An antibody Fv against the HMA domain of FixI

The target is the HMA domain of nitrogen fixation protein FixI from Bradyrhizobium diazoefficiens.

Target sequence: KHIDLAVEGVHCAGCMAKIERGLSAIPDVTLARVNLTDRRVALEWKAGTLDPGRFIDRLEELGYKAY

Starting antibody Fv, VH and VL, each chain numbered sequentially: VH: QVQLVQSGAEVKKPGSSVKVSCKASGGNFRRYDISWVRQAPGQGLEWMGGIMILIDDTNYAQKFQGRVTITADESTSTAYMELSSLRSEDTAVYYCARESIPPSPSLDIWGQGTMVTVSS VL: DIQMTQSPSTLSASVGDRVTITCRASRDISNNLAWYQQKPGKAPKLLIYLASNLQSGVPSRFSGSGSGTEFTLTISSLQPDDFATYYCQQNDYDLRFTFGGGTKVEIK

The two are predicted to dock like this:
């Protein structure tokens, strides 16, 4: 499964790393990749009970706003 | 209003270890990224490592890999840095610092520093 | 790790002078650079973040510029409170920080 989220406040390479590590720490996530130019994050995860709202919650815990 | 208060000065013998504490007050400690930076007398700033407390993810400078351990205890809002196999060259002031929130790869709140002296 | 080369190591200037400090990164770090001021016996103080943004409470005579590999801190009119040591710092893509060697600004 995959989703692509818009993220506000991604202005730096360090921001990319924090987002990617923070999302990859969620169980069953197989890919988290930030596109800094587009201000978006691509997510892939194993099918199951994982709800995409979890990614929005994690991004807010990291200090970012996602759509 | 966020403050970082560090443990007191220490005098250590070569070959021993030191563990410096960094207690946070104010804000949401779980969301902090804490770095440790040292400064030998008359020298510049040297980043040692850091922790993303939210996910318990640590990163260490290559120079300190294998000798430094950084941890955090959410129940006491305290981060720790332990440096092992101490040598006289490790004599320095050790600072903890928090990365700004939202992240902007900068250290906006600093502890007061902890002097660690290593001498025989 | 990314190397940060800061110049000059020491600078002597008079009150009122325009002071420029340079920091060079060993590879492109975009705008991921901060500047700090440190006075003897004190913790460093953040001045500039993301290369050019002034931290709250920092006097407007401080400014930062640059991107990529070359960065500059400028004090437009040096004041007595400004002699201190200044450090640049970057955060690389894997959350590791590197400081420049520092620039000590002494009043002539």
């Amino acid at each position: 499964k995959h989703i692509d989220l818009a993220v506000e406040g991604v202005h730096c390479a360090g921001c990319m790393a924090k987002i990617e590590r923070g999302l990859s720490a969620i169980p069953d996530v197989t890919l988290a990749r930030v596109n800094l130019t587009d201000r978006r994050v691509a997510l892939e995860w194993k099918a199951g009970t994982l709800d995409p709202g979890r990614f929005i919650d994690r991004l807010e815990e990291l200090g970012y706003k996602a759509y | 209003q966020v403050q970082l208060v560090q443990s007191g000065a220490e005098v250590k013998k070569p070959g021993s270890s030191v563990k410096v504490s960094c207690k946070a007050s104010g804000g949401n400690f779980r969301r902090y990224d804490i770095s440790w930076v040292r400064q030998a007398p008359g020298q510049g700033l040297e980043w040692m490592g850091g922790i993303m407390i939210l996910i318990d993810d640590t990163n260490y400078a290559q120079k300190f890999q294998g000798r430094v351990t950084i941890t955090a205890d959410e129940s006491t809002s305290t981060a720790y840095m332990e440096l092992s196999s101490l040598r006289s060259e490790d004599t320095a002031v050790y600072y903890c610092a928090r990365e700004s929130i939202p992240p902007s790869p900068s250290l906006d709140i600093w502890g007061q520093g902890t002097m660690v002296t290593v001498s025989s | 790790d990314i190397q940060m080369t800061q110049s000059p190591s020491t600078l002597s200037a008079s009150v009122g002078d325009r002071v420029t400090i340079t920091c060079r990164a060993s590879r492109d770090i975009s705008n991921n650079l901060a500047w700090y001021q440190q006075k003897p016996g004190k913790a460093p103080k953040l001045l500039i973040y993301l290369a050019s943004n002034l931290q709250s409470g920092v006097p407007s005579r401080f400014s930062g510029s640059g991107s990529g590999t070359e960065f500059t801190l400028t004090i437009s009119s040096l004041q007595p409170d400004d002699f201190a040591t200044y450090y640049c710092q970057q955060n690389d893509y894997d959350l590791r920080f590197t400081f420049g060697g520092g620039t000590k600004v002494e009043i002539k």

Every structure and binding effect described here is computed from structural models; none has been measured.

Q: Would you expect VH E99Y/P102H with VL Y93I to loosen this binder's hold on the target?

A: Yes, it is predicted to loosen, so the parent sequence, meaning the best design so far, stays as it is. In the parent, VH Glu99 in CDR-H3 forms a salt bridge with target Lys18; Tyr99 only grazes target Gly14. His102 gains a hydrogen bond to the backbone of target Gly63, which Pro102 merely brushes. In CDR-L3, VL Tyr93 packs against target Ala13, while Ile93 makes only slight contact. VH Pro103 also loses its packing on target Lys18 and Tyr64. A likely reason is that neutral tyrosine cannot answer the lysine's charge, though the three mutations are not separated.

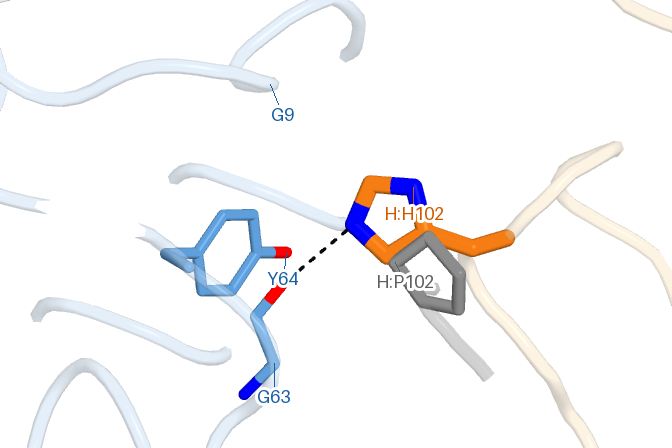
Close-up of VH P102H, with the old side chain gray, the new one orange and target residues Gly9, Gly63 and Tyr64 blue. Dashes in these pictures mark polar contacts in a single prediction; the text follows the consensus of the predictions, so the two can differ.

Q: I'm curious, and would appreciate your insight, about whether VH D33E/P102I leaves the target bound more firmly than the parent sequence does.

A: No, less firmly, by prediction, and the parent is kept. Asp33 in CDR-H1 forms a salt bridge with target Lys18, and Glu33 keeps it while also packing on that lysine. Ile102 in CDR-H3 gains packing on target Gly63 and Tyr64. Against this, neighboring VH Pro103 loses its packing on Lys18 and Tyr64. That loss may outweigh the gains, but the contacts are mixed and do not settle the matter.

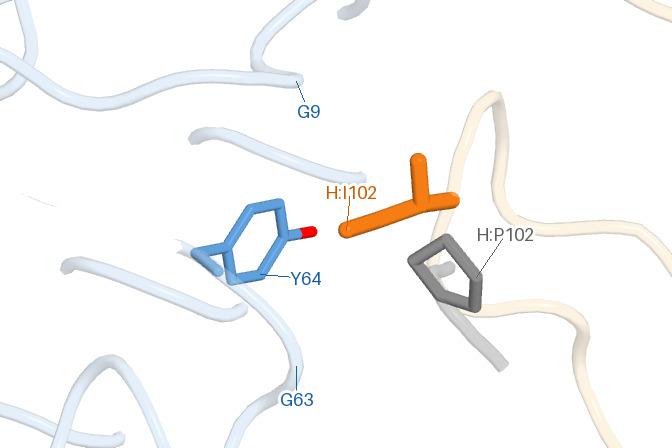
Close-up of VH P102I with target residues Gly9, Gly63 and Tyr64.

Q: Explain how VH R31T with VL N32P changes binding to the target.

A: It is predicted to boost binding, and both mutations are carried into the new parent sequence. Arg31 in CDR-H1 packs on target Glu61 and hydrogen-bonds to the backbone of Glu60 and Glu61; Thr31 keeps only the packing. In CDR-L1, Asn32 packs on target Cys12 and hydrogen-bonds to the backbone of Ala13; Pro32 keeps only the Cys12 contact. VL Leu50 newly packs on target His11. With hydrogen bonds lost on both chains, the contacts alone do not explain the gain.

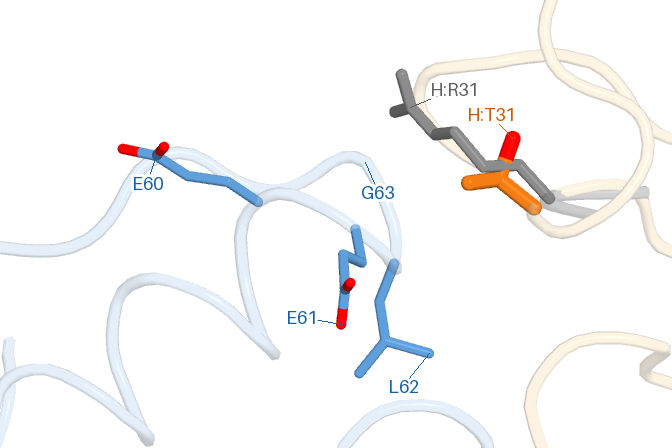
Close-up of VH R31T with target residues Glu60, Glu61, Leu62 and Gly63.

Q: Is binding to the target preserved in the VH D33W/P105L, VL N91E variant?

A: No, it is predicted to be reduced, and the parent stands. Trp33 still packs on target Lys18 but cannot form the salt bridge that Asp33 makes. Leu105 in CDR-H3 keeps Pro105's packing on target Cys12 and adds Gly14. In CDR-L3, Asn91 only brushes Gly14, whereas Glu91 forms a new salt bridge with Lys18. Elsewhere, VH Asn59 loses its hydrogen bond to target Arg21, and VL Leu95 loses packing on Gly14 and Ala17. Perhaps the relocated charge pairing does not make up for these losses.

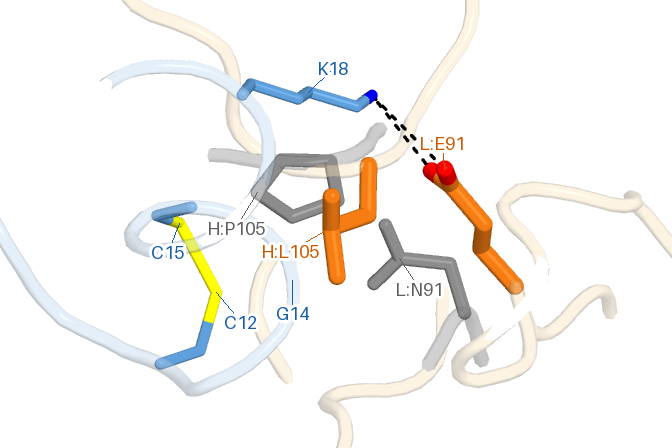
Close-up of VH P105L and VL N91E with target residues Cys12, Gly14, Cys15 and Lys18.

Q: Would you expect VH D33S/E99Q to loosen this binder's hold on the target?

A: Yes, it is predicted to loosen greatly, and neither mutation is kept. In the parent, Asp33 in CDR-H1 and Glu99 in CDR-H3 both form salt bridges with target Lys18. The model does not place this mutant reliably, so its new contacts cannot be read. The plain inference is that serine and glutamine, both neutral, leave the lysine without either acidic partner.

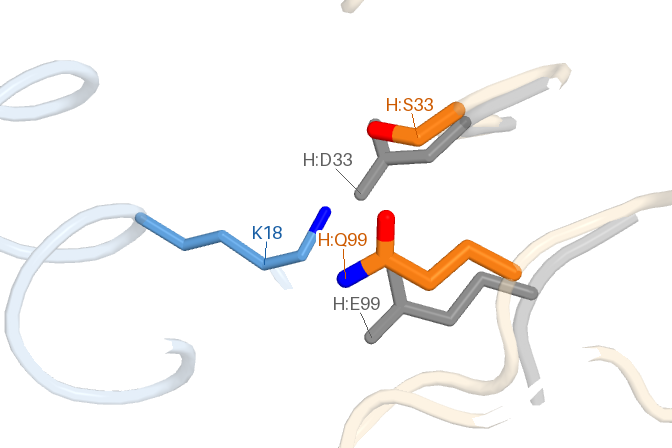
Close-up of VH D33S and E99Q, the mutant laid onto the earlier design's pose, with target residue Lys18.

Q: I'm curious, and would appreciate your insight, about whether VH P103V with VL L95F leaves the target bound more firmly than the parent sequence does.

A: No, less firmly, according to the model, and the parent is unchanged. Pro103 in CDR-H3 packs on target Lys18 and Tyr64; Val103 only touches Cys15 lightly. In CDR-L3, Phe95 holds on to Leu95's packing against Ala17, Lys18 and Arg21 but gives up Gly14. VH Asn59 also loses its hydrogen bond to Arg21. Since valine is nonpolar too, the proline's shape may matter at position 103, though the pair is not tested apart.

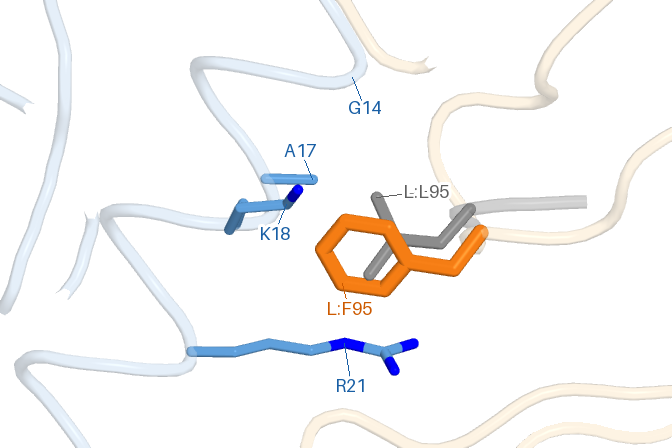
Close-up of VL L95F with target residues Gly14, Ala17, Lys18 and Arg21.

Q: Explain how VH I101H with VL Y93S changes binding to the target.

A: It is predicted to leave binding about as it is, and the parent is retained. Ile101 in CDR-H3 just brushes target Gly63; His101 packs on Leu62 and Gly63 and hydrogen-bonds to the backbone of Gly63. In CDR-L3, Tyr93 packs on Ala13, Met16 and Ala17 and hydrogen-bonds to Glu20, while the much smaller Ser93 has only light contact with Ala13, Ala17 and Arg21. The gains on VH may offset the losses on VL.

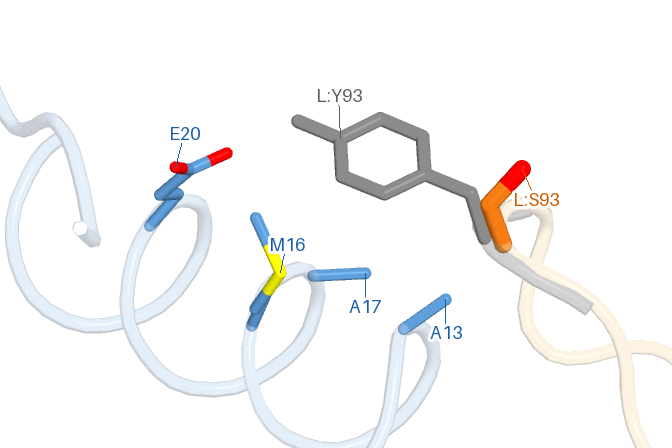
Close-up of VL Y93S with target residues Ala13, Met16, Ala17 and Glu20.

Q: Is binding to the target preserved in the VH D33G, VL N31D/L50V variant?

A: No, it is predicted to be reduced, and the parent remains. Gly33 has no side chain to replace Asp33's salt bridge and only grazes target Lys18. In CDR-L1, Asn31's slight contact with Ala13 disappears with Asp31. In CDR-L2, Leu50 packs on target His11, but the shorter Val50 barely reaches it. VH Pro102 does gain packing on Gly63. Losing the acid at position 33 is a plausible cause, though three mutations share the result.

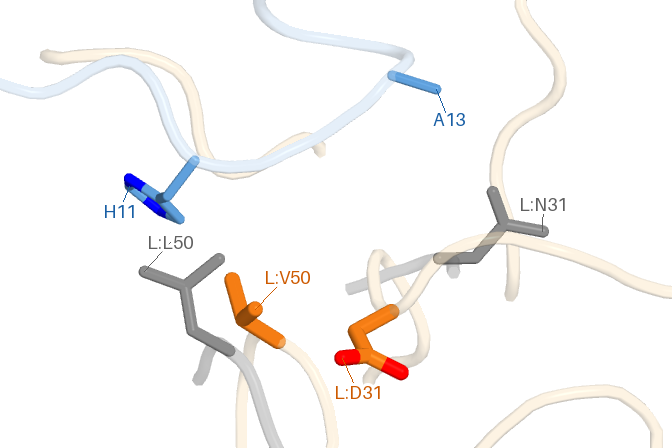
Close-up of VL N31D and L50V with target residues His11 and Ala13.

Q: Would you expect VH I55T with VL D94G to loosen this binder's hold on the target?

A: Yes, the prediction is that it loosens greatly, and the parent is kept. Ile55 in CDR-H2 packs on target Arg21, Gly22 and Ala25, while VL Asp94 in CDR-L3 has only a slight contact with Arg21. The mutant's placement is unreliable, so no new contacts can be described. Threonine is more polar than isoleucine and probably suits this packing less well, but the glycine may contribute too.

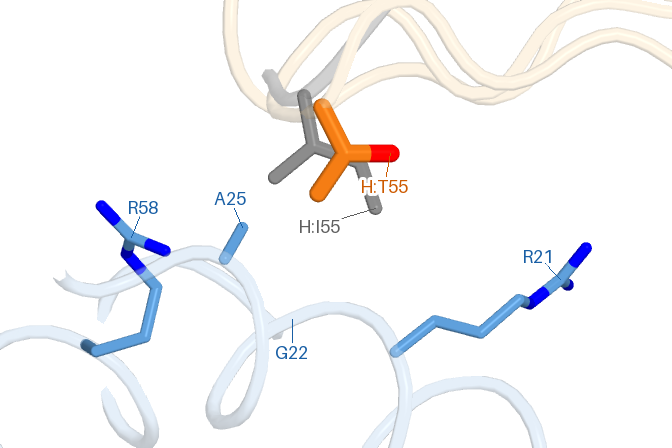
Close-up of VH I55T with target residues Arg21, Gly22, Ala25 and Arg58.

Q: I'm curious, and would appreciate your insight, about whether VH D57Q/P103T with VL P32Y leaves the target bound more firmly than the parent sequence does.

A: No, far less firmly, by prediction, so the parent carries on. Asp57 in CDR-H2 forms a salt bridge with target Arg21; neutral Gln57 can only pack on it. Thr103 has no lasting contact, where Pro103 packs on Lys18 and Tyr64. In CDR-L1, Tyr32 extends Pro32's packing on Cys12 to His11 and hydrogen-bonds to the backbone of both, but VL Leu50 loses His11. VH Pro102 gains Gly63. The new tyrosine contacts evidently do not compensate, perhaps because a charge pair is gone.

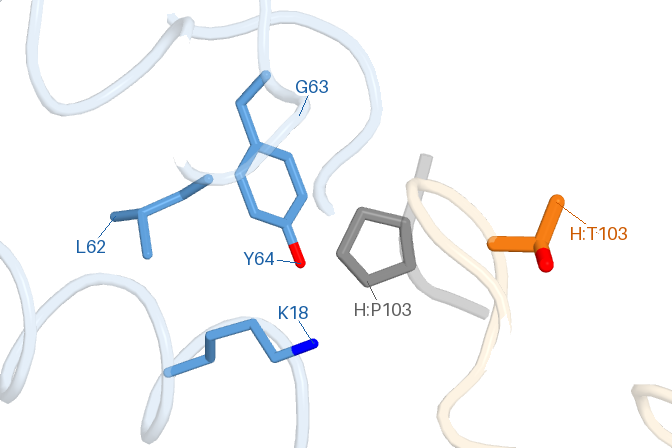
Close-up of VH P103T with target residues Lys18, Leu62, Gly63 and Tyr64.

Q: Explain how VH R30K/L54K changes binding to the target.

A: It is predicted to erode binding severely, and the parent is unchanged. Arg30 in CDR-H1 forms a salt bridge with target Glu61, despite lying near the like-charged Arg58; Lys30 makes no stable contact. In CDR-H2, Leu54 packs on Glu61 and Leu62. Lys54 forms its own salt bridge with Glu61 and packs on it, but loses Leu62. A charged side chain is probably a poor substitute for leucine beside that nonpolar residue.

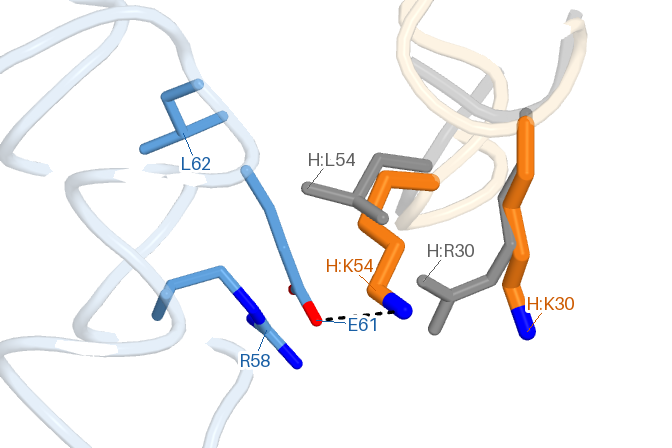
Close-up of VH L54K and R30K with target residues Arg58, Glu61 and Leu62.

Q: Is binding to the target preserved in the VH L54V/N59D/P103T variant?

A: No, it is predicted to be reduced, and the parent holds its place. Val54 packs on target Arg58 and Glu61 but loses Leu62, which Leu54 reaches. Also in CDR-H2, Asn59 hydrogen-bonds to Arg21, while Asp59 only brushes it. In CDR-H3, Thr103 trades Pro103's packing on Lys18 and Tyr64 for a faint touch on Cys15, though Pro102 gains Tyr64. Valine's shorter side chain may account for the lost Leu62 contact; the overall drop cannot be assigned to one mutation.

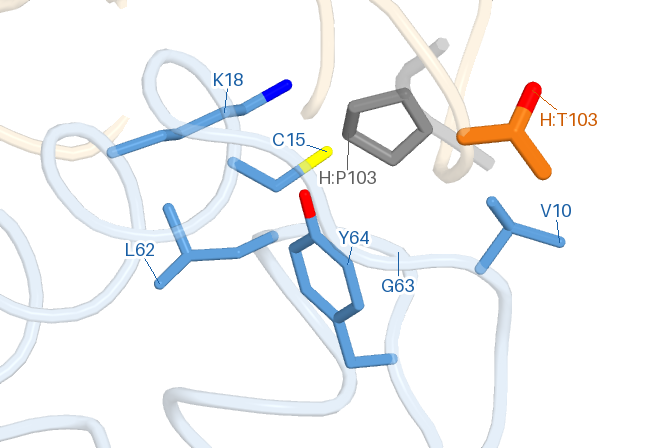
Close-up of VH P103T with target residues Val10, Cys15, Lys18, Leu62, Gly63 and Tyr64.

Q: Would you expect VH S104G with VL N91V/D94N to loosen this binder's hold on the target?

A: No, it is predicted to tighten it, and all three mutations enter the parent sequence. Position 104 in CDR-H3 has no stable target contact before or after. In CDR-L3, Asn91's slight touch on Gly14 vanishes with Val91, while Asp94 and Asn94 both merely graze Arg21. VH Pro103 even loses its packing on Lys18. The contacts do not explain this improvement.

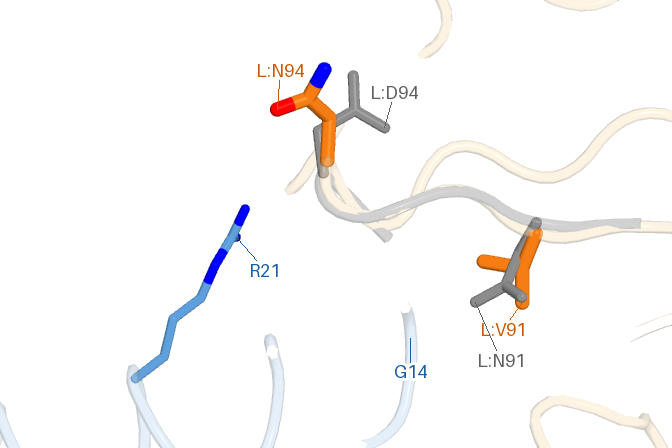
Close-up of VL D94N and N91V with target residues Gly14 and Arg21.

Q: I'm curious, and would appreciate your insight, about whether VH P105H with VL R96T leaves the target bound more firmly than the parent sequence does.

A: Yes, more firmly, by prediction, and both mutations are carried forward. Pro105 in CDR-H3 packs on target Cys12 and Gly14, whereas His105 only lightly touches Cys12 and Cys15. Position 96 in CDR-L3 has no stable contact either way. The gains lie elsewhere on VH: Asp33 and Pro103 now pack on Lys18, and Pro102 on Tyr64, while Pro103 gives up Gly63. The fuller contact with Lys18 may help.

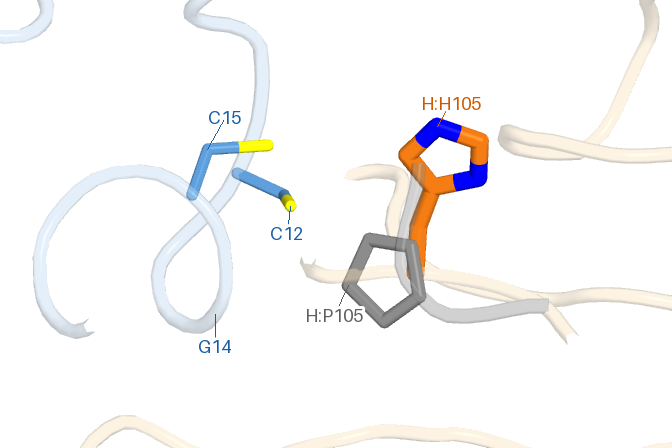
Close-up of VH P105H with target residues Cys12, Gly14 and Cys15.

Q: Explain how VH L54I/I101Y with VL L50E changes binding to the target.

A: It is predicted to erode binding, and the parent is kept. Ile54 in CDR-H2 retains Leu54's packing on target Glu61 but loses Leu62. In CDR-H3, Tyr101 packs on Gly63, which Ile101 only brushes, and hydrogen-bonds to the backbone of Glu60; Pro103 gains Leu62. In CDR-L2, Leu50 packs on His11 and Cys12, but Glu50 barely meets His11. Replacing a nonpolar side chain with a charged one there may be costly, though the trial does not isolate it.

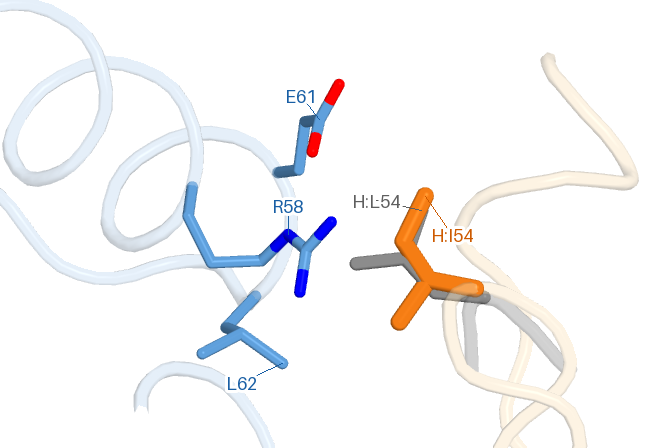
Close-up of VH L54I with target residues Arg58, Glu61 and Leu62.

Q: Is binding to the target preserved in the VH P102A/P103N variant?

A: No, it is predicted to be greatly reduced, and the parent stays. In CDR-H3, Pro102 packs on target Tyr64; Ala102 only grazes His11. Pro103 packs on Lys18 and Tyr64, and its backbone hydrogen-bonds to Tyr64; Asn103 has no stable contact. VH Ile101 gains Leu62 and Tyr64, and His105 gains Cys15, but the backbone hydrogen bond from VL Asn94 to Arg21 is lost. Smaller alanine and polar asparagine probably offer Tyr64 less nonpolar surface.

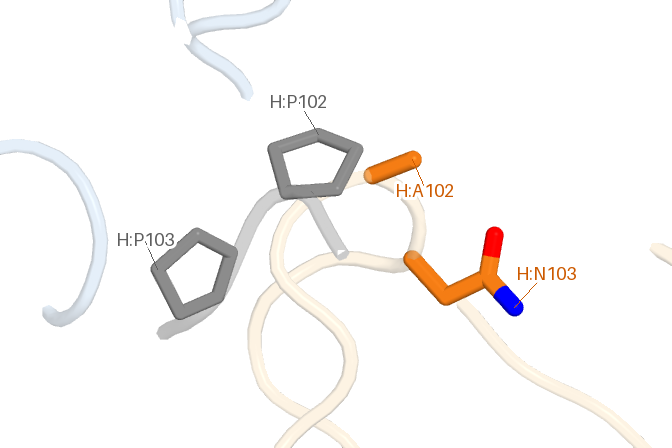
Close-up of VH P103N and P102A, the old binder laid onto the new pose, with no target residue close enough to be drawn.

The overall best design is therefore the parent sequence that gained VH P105H and VL R96T. It differs from the start by VH R31T/S104G/P105H and VL N32P/N91V/D94N/R96T, and is predicted to bind far better than the start.

Final design, VH and VL: VH: QVQLVQSGAEVKKPGSSVKVSCKASGGNFRTYDISWVRQAPGQGLEWMGGIMILIDDTNYAQKFQGRVTITADESTSTAYMELSSLRSEDTAVYYCARESIPPGHSLDIWGQGTMVTVSS VL: DIQMTQSPSTLSASVGDRVTITCRASRDISNPLAWYQQKPGKAPKLLIYLASNLQSGVPSRFSGSGSGTEFTLTISSLQPDDFATYYCQQVDYNLTFTFGGGTKVEIK

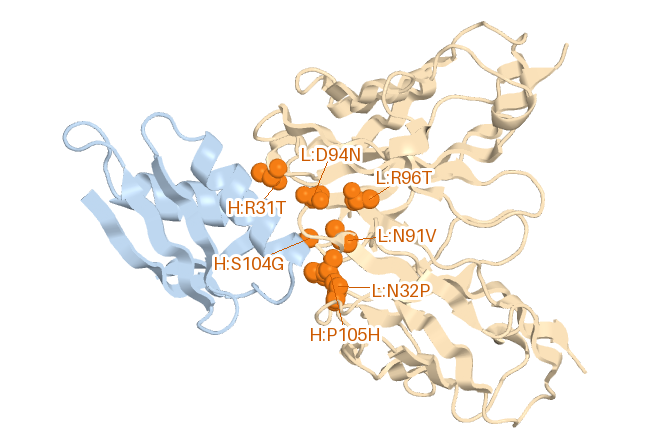
The whole final complex, target pale blue and binder pale orange, with the side chains that differ from the start as orange spheres.

What does this target want from a binder? The predictions favor acids facing its basic residues: VH Asp33 and Glu99 toward Lys18, and VH Asp57 toward Arg21. Neutral replacements at these positions all appear in weaker mutants. Glutamate at 33 keeps the salt bridge, so its weaker result may owe something to its partner mutation.

They also favor nonpolar side chains at VH 54, where leucine reaches Leu62, at VH 55 against Arg21, Gly22 and Ala25, and at VL 50 near His11 and Cys12. At VH 103, proline is favored against Lys18 and Tyr64: valine, threonine and asparagine all lose that packing. VH Asn59 is best left able to hydrogen-bond to Arg21.

Some positions tolerate change. VH Thr31, VH His105 and VL Pro32 all sit in improved designs despite giving up contacts, and VL Tyr93 can become serine with little predicted change when VH I101H accompanies it. What to avoid is neutralizing the acids, placing charge at VH 54 or VL 50, or trading away VH Pro103. Because every trial combines mutations, these lessons are inferences about positions, not proven effects of single changes.